# Substitutions in a nanobody against a DUF6916 domain protein

The target, a DUF6916 domain-containing protein from an Actinomycetes bacterium: MLETFTADTFRPLLEERFELVVDEETRFEVELTEVTESGTPGAERRSQFALVFSGPTDPILPQRIYGLEHPQLGSFYLFLVPIAAGRYEAVFT

The starting nanobody (VHH): DVQLVESGGGLVQPGGSLRLSCAASESISNAFNVAWYRQGPGEQRELVAVIMGNDQQLYADSVKGRFTISRDNAKNMVYLLMSNLRPEDTAVYYCNRNFRGPWGQGTQVTVSS

Predicted structure:
Amino acid sequence: MLETFTADTFRPLLEERFELVVDEETRFEVELTEVTESGTPGAERRSQFALVFSGPTDPILPQRIYGLEHPQLGSFYLFLVPIAAGRYEAVFT
Amino acid sequence: DVQLVESGGGLVQPGGSLRLSCAASESISNAFNVAWYRQGPGEQRELVAVIMGNDQQLYADSVKGRFTISRDNAKNMVYLLMSNLRPEDTAVYYCNRNFRGPWGQGTQVTVSS
């Protein structure tokens, strides 16, 4: 469960809901909508991947580290960047 | 549940370094995430760094490249090494798990000439 995150960690969780923790009193439900991987043909080094969540549209949450919770992963953290209203991206490099 | 206690704060000059410690009351091996937060005067508490049970580390934009979080499982310790400190890093620093209360007393870091 607390192994290194890869795209395959999240692919089974597409369309599932996560609890996004903003602070002691504020939580939102977000949904994992995309898992994308920048594959490189020919044995290149580490692949990057990105997650996109749908979440609050007004107000838009600021770019920062957020705590997340999911029944299968438990508690963890992602750095989320709002890339559009209601769309939040985490990039793994 | 696990109790976390902060220490290592102090007065440093701009450009200086300081290492904060977060001591856990019981084992904090790879199963636990620990985050450092800070709260400046009149400000809300902000998350500045996290180390997750899988040893992945995340940093707020304001501290990337200057702060390093690490864990020593043998000692049940999480550290925040702060380098190239600036006056805006002045705050009470707390370690906690995903905003779960209760918060400790924190450790004051003051960056001033």

The site spanned the target's N-terminal loop and a strand surface around I65, Y77 and F79. The binder's N33, L47, V50, M52 and L58 converged on the target's Y77, while CDR2 also reached the N-terminal loop and CDR3 lay near V21 and E69. Numbering is sequential along each chain, without an antibody scheme.

All structures and binding effects here were computed, and none was measured. Each design was built on the current lead, initially the starting nanobody, and compared with it.

## N30S/F99I

The N30S/F99I variant was predicted to bind worse. Binder position 30 made no steady contact either way. In CDR3, F99 had lain along the target's V21 to E24, whereas I99 kept V21 and turned toward G67 to E69, S75 and Y77. The binder's M52 also lost Y77, a possible cost. Neither substitution was kept.

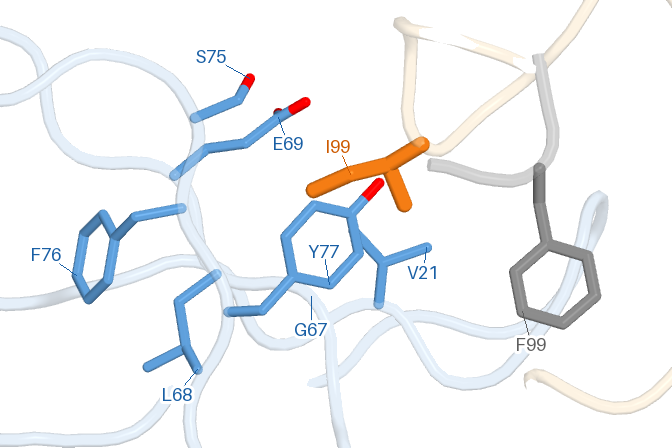
F99I near the target's V21, E69 and Y77, with the old side chain gray, the new one orange and target residues blue. In every panel, a dashed line is a polar contact in that particular model; the text counts only contacts that most of the models share.

## N33Q/R100L

Put simply, N33Q/R100L made the modelled binding far weaker, with no reliable docking. The binder's N33 had hydrogen-bonded to the target's S75 backbone and rested on Y77, and R100 had formed a salt bridge with E69. Glutamine may overreach that backbone, and leucine cannot pair charges, but their effects were not separated. The lead stood.

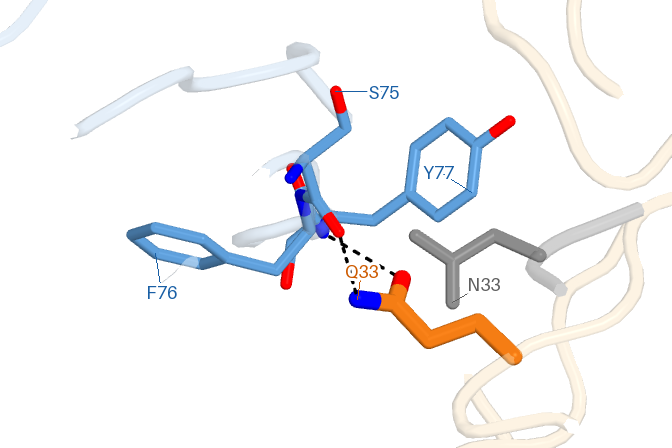
N33Q beside the target's S75, F76 and Y77.

## G53D/N54T

Adding G53D/N54T weakened predicted binding, and the pair was dropped. Binder position 53 only grazed the target's L2, before and after. N54 had packed against L2, E3 and T4 and hydrogen-bonded to the E3 backbone. The shorter threonine lost L2 and that bond, which may have outweighed new contacts from the binder's F99 to E69 and S75.

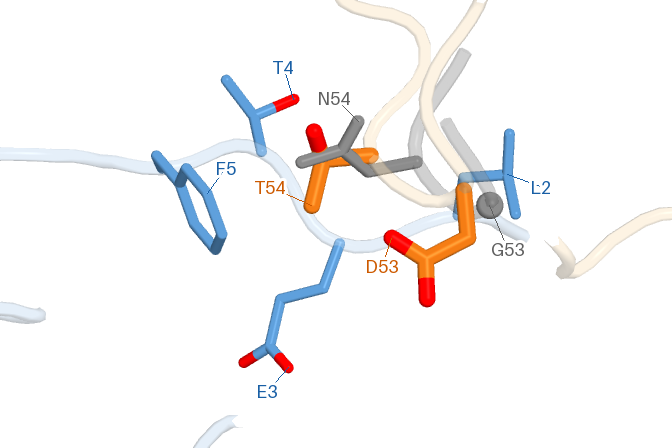
G53D/N54T by the target's L2, E3, T4 and F5.

## A31P

The bottom line on A31P was improved predicted binding, making it the current lead. Neither residue at this CDR1 position held steady contact with the target. Elsewhere, the binder's Q56 gained a hydrogen bond to the target's F5 backbone, and F99 gained packing against E69. Proline restricts backbone motion, so it may have helped indirectly by shaping the loop.

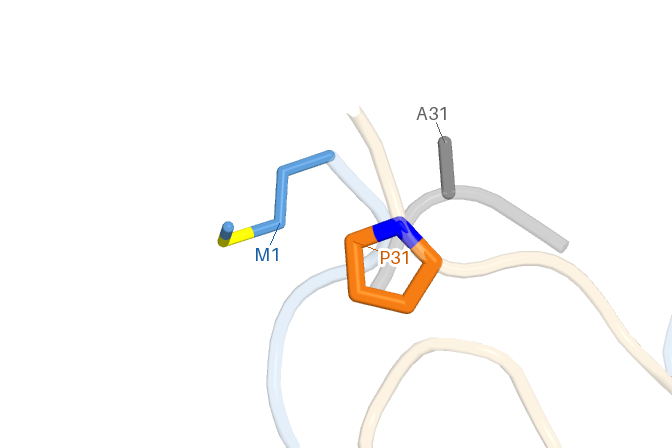
A31P near the target's M1, with the old binder laid onto the new pose.

## M52R/L58F

The prediction placed M52R/L58F far below the current lead, without a trustworthy pose, and both were discarded. In CDR2, M52 had nestled against the target's F5, F76 and Y77, and L58 against I65, Y77 and L78. A charge among aromatic rings or a bulky ring replacing leucine could each have disrupted this hydrophobic patch.

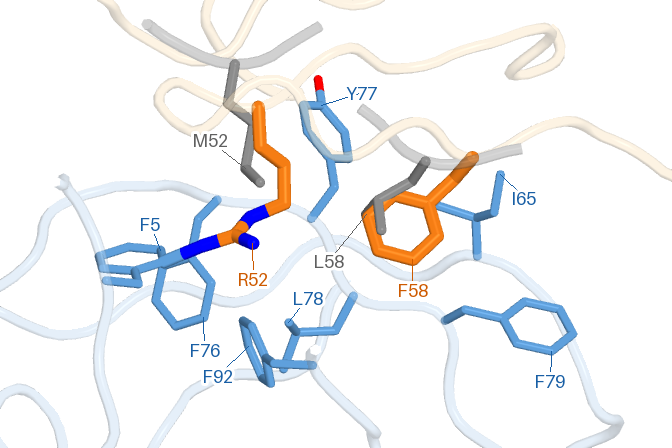
M52R/L58F with the target's F5, I65, F76, Y77 and L78.

## F99W/R100N

The F99W/R100N change seemed to help in the model, and joined A31P in the current lead. By this stage the binder's F99 lay on the target's V21, G67, E69, S75 and Y77. Tryptophan kept that packing and, with its ring NH available as a donor, hydrogen-bonded to E69, though a backbone bond to Y77 disappeared.

The binder's R100 had paired with E69 but also sat near the target's like-charged R27. N100 only brushed E24 and R27, giving up both attraction and repulsion. Either substitution could have supplied the gain.

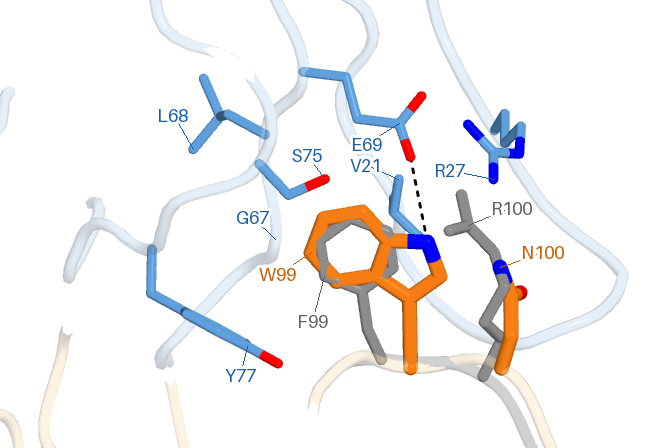
F99W/R100N among the target's V21, R27, E69, S75 and Y77.

## N30M/N100F

The N30M/N100F variant was expected to bind less well and was set aside. Binder residue 30 touched the target's M1 before and after. F100 packed against R27, which asparagine had only skimmed, but the binder's M52 lost the target's F5. The added contact did not secure a better design.

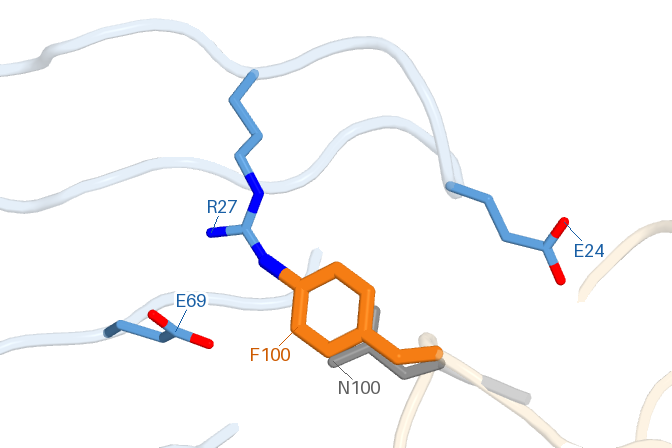
N100F near the target's E24, R27 and E69.

## Q56V

In short, Q56V left predicted binding about as tight as before. The binder's Q56 had reached the target's F92, while the shorter valine found no steady partner. Packing from the binder's N54 to T4 and the hydrogen bond from W99 to E69 also vanished, suggesting that none of these was essential. The lead retained Q56.

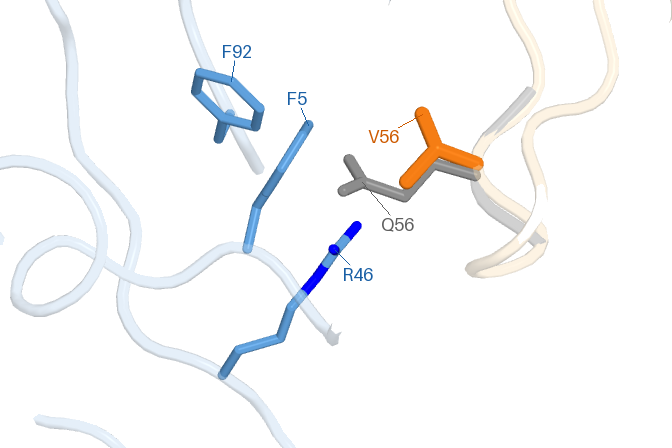
Q56V with the target's F5, R46 and F92.

## W99N

Introducing W99N made the computed binding weaker. Asparagine kept the target's V21 and Y77 and hydrogen-bonded to Y77, but lost G67, E69 and S75. A small polar side chain apparently could not replace the ring's broad coverage, so W99 stayed.

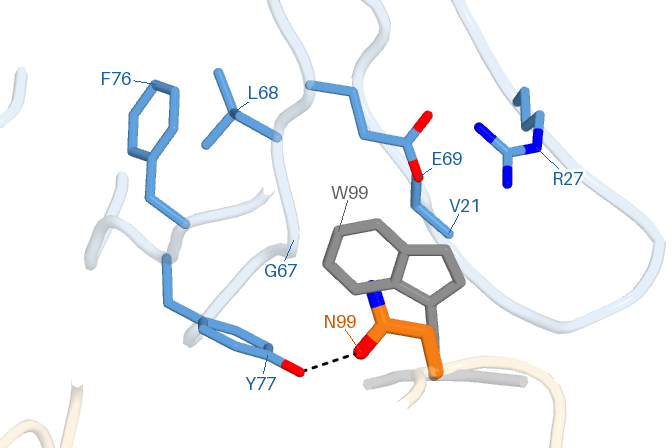
W99N among the target's V21, G67, E69 and Y77.

## P31I/V50P

For P31I/V50P, the verdict was much poorer predicted binding. The binder's P31 had grazed the target's M1, and I31 made no steady contact. P50 still met Y77 as valine had, but the pose shifted. Despite new contacts elsewhere, the binder's M52 lost F5 and F76, and N54 lost L2. Proline may have distorted the strand leading into CDR2, although losing P31 could also have mattered. Neither was adopted.

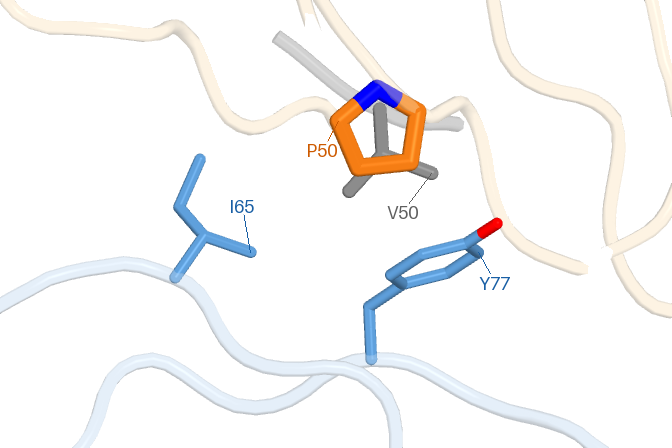
V50P beside the target's I65 and Y77.

## A35L/Y59G

Modelling ranked A35L/Y59G well below the current lead, which was retained. The binder's L35 packed against the target's Y77, which alanine had hardly reached, and position 59 remained marginal to I65 and F79. However, the binder's K64 lost F79, and W99 lost E69 and S75. Crowding from leucine or a backbone loosened by glycine might explain this.

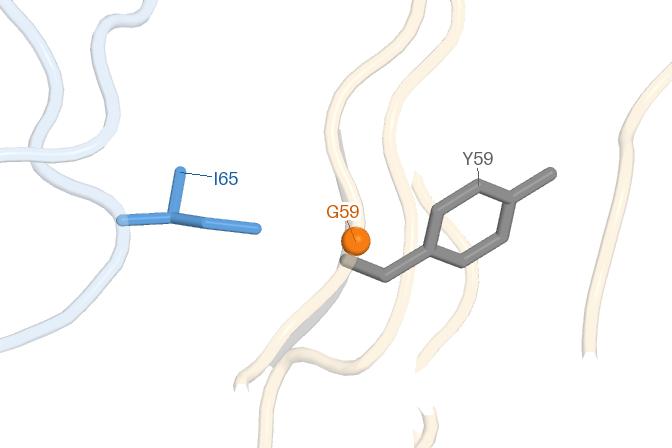
Y59G near the target's I65.

## M52F

The M52F change appeared to hurt predicted binding badly, leaving no dependable pose. The lead's M52 fitted among the target's L2, F5, F76 and Y77. Phenylalanine is also hydrophobic, but its rigid ring probably could not follow the same contours. Methionine stayed.

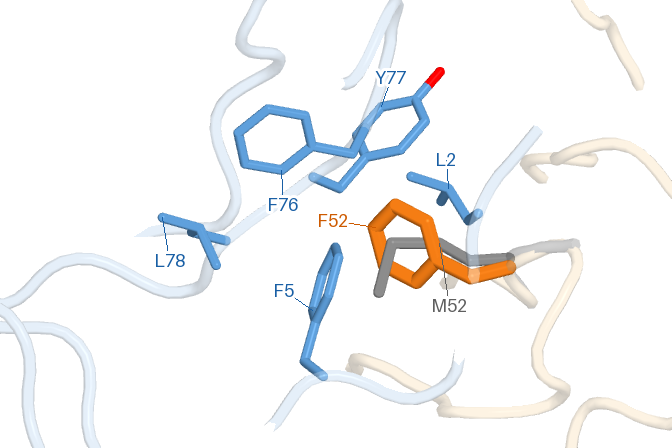
M52F among the target's L2, F5, F76 and Y77, with the variant laid onto the earlier design's pose.

## N54L

The N54L variant was predicted to bind far worse and was not kept. Leucine only brushed the target's L2, giving up asparagine's packing along L2 to T4 and its hydrogen bond to the E3 backbone. As with threonine earlier, the amide seemed hard to replace.

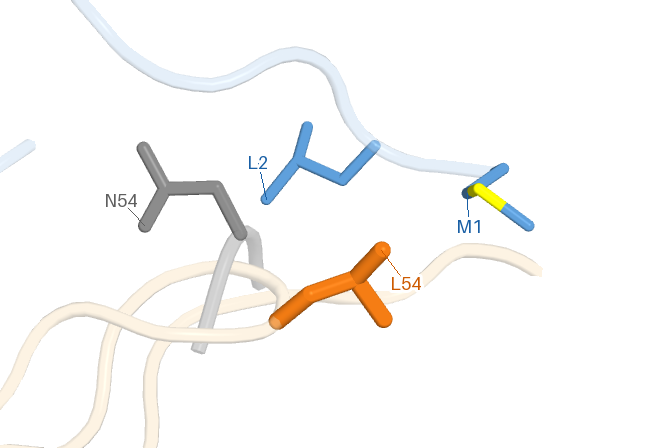
N54L near the target's M1 and L2, with the old binder laid onto the new pose.

## L58E

Simply stated, L58E made the binder's modelled grip much weaker, and its placement was uncertain. Glutamate would bring a charge against the target's I65, Y77 and L78, where shedding water is likely costly. The lead kept leucine.

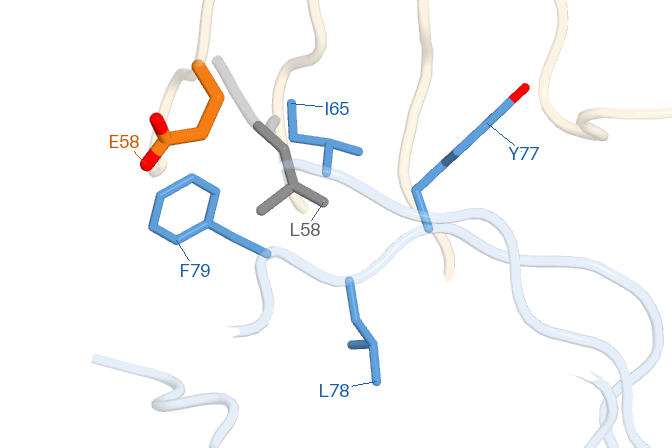
L58E with the target's I65, Y77, L78 and F79.

## L58S

Adding L58S sharply weakened expected binding, again without a credible pose. Serine is uncharged but small and polar, and probably left the space against the target's I65, Y77 and L78 unfilled. Leucine remained.

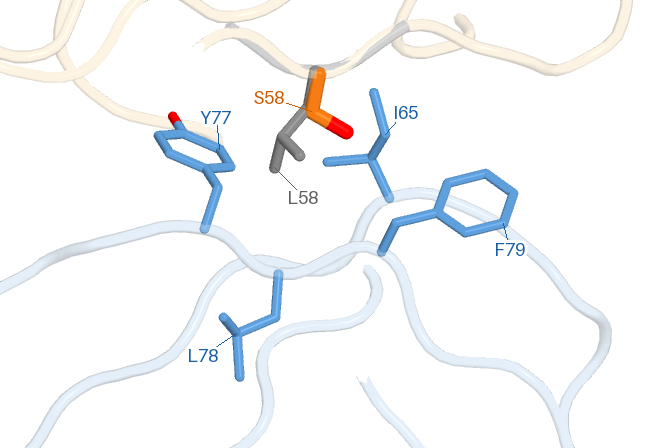
L58S by the target's I65, Y77 and L78, with the variant laid onto the earlier design's pose.

## M52I

The upshot of M52I was far poorer predicted binding, with no convincing docking. Isoleucine resembles methionine in size but branches near the backbone, which may have kept it from reaching among the target's L2, F5, F76 and Y77. It was discarded.

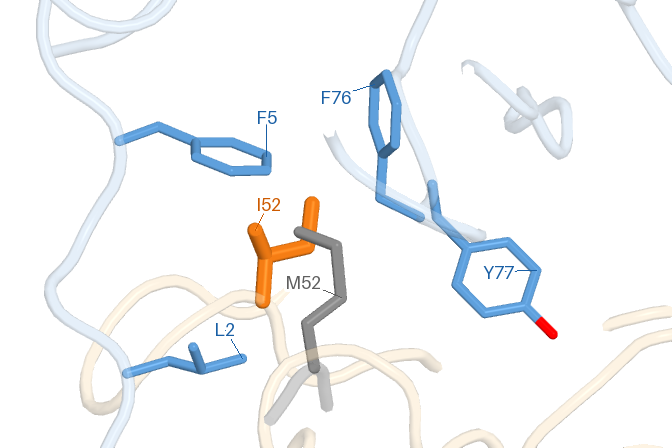
M52I among the target's L2, F5, F76 and Y77.

## P31I/M52Y

The calculation put P31I/M52Y far beneath the current lead, and no reliable pose emerged. The pair removed the binder's proline near the target's M1 and put another rigid ring where methionine had met F5, F76 and Y77. Given M52F, tyrosine was a plausible cause, though it was not isolated. The lead was unchanged.

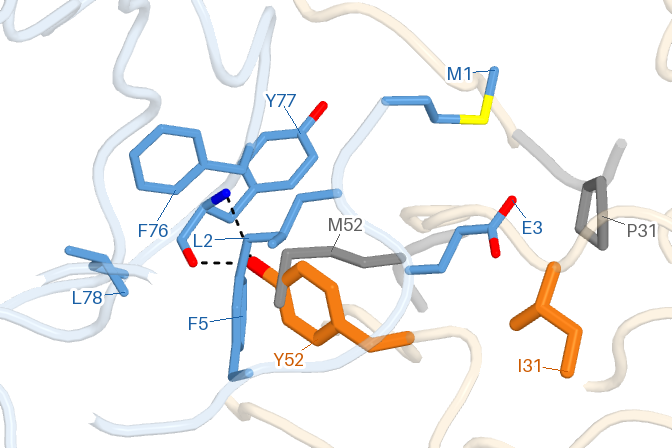
P31I/M52Y with the target's M1, L2, F5, F76 and Y77.

## The resulting nanobody

The best design carried A31P/F99W/R100N: DVQLVESGGGLVQPGGSLRLSCAASESISNPFNVAWYRQGPGEQRELVAVIMGNDQQLYADSVKGRFTISRDNAKNMVYLLMSNLRPEDTAVYYCNRNWNGPWGQGTQVTVSS

It was predicted to bind far better than the start, with moderate confidence in the modelled interface.

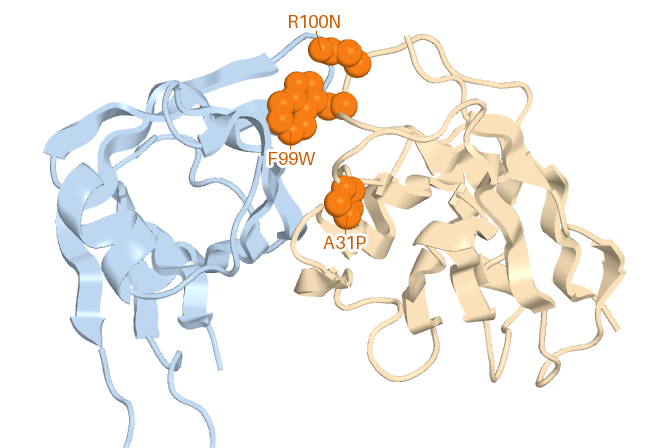
The whole final complex, with the target pale blue, the binder pale orange and side chains that differ from the start as orange spheres.

## What this target wants

The predictions favored a closely fitted hydrophobic surface around the target's Y77. That meant flexible, unbranched methionine at binder position 52 and medium-sized, nonpolar leucine at 58, supported by L47 and V50. The binder's N54 and N33 supplied short amides suited to the target's backbone, although N33 was never changed alone.

In CDR3, the models favored broad aromatic coverage from W99, paired with a small, neutral N100. Proline was preferred over alanine at 31, while position 56 tolerated valine. The predictions argued against rings or branching at 52, charged or small polar residues at 58, leucine at 54, and gaining peripheral contacts at the expense of the central packing.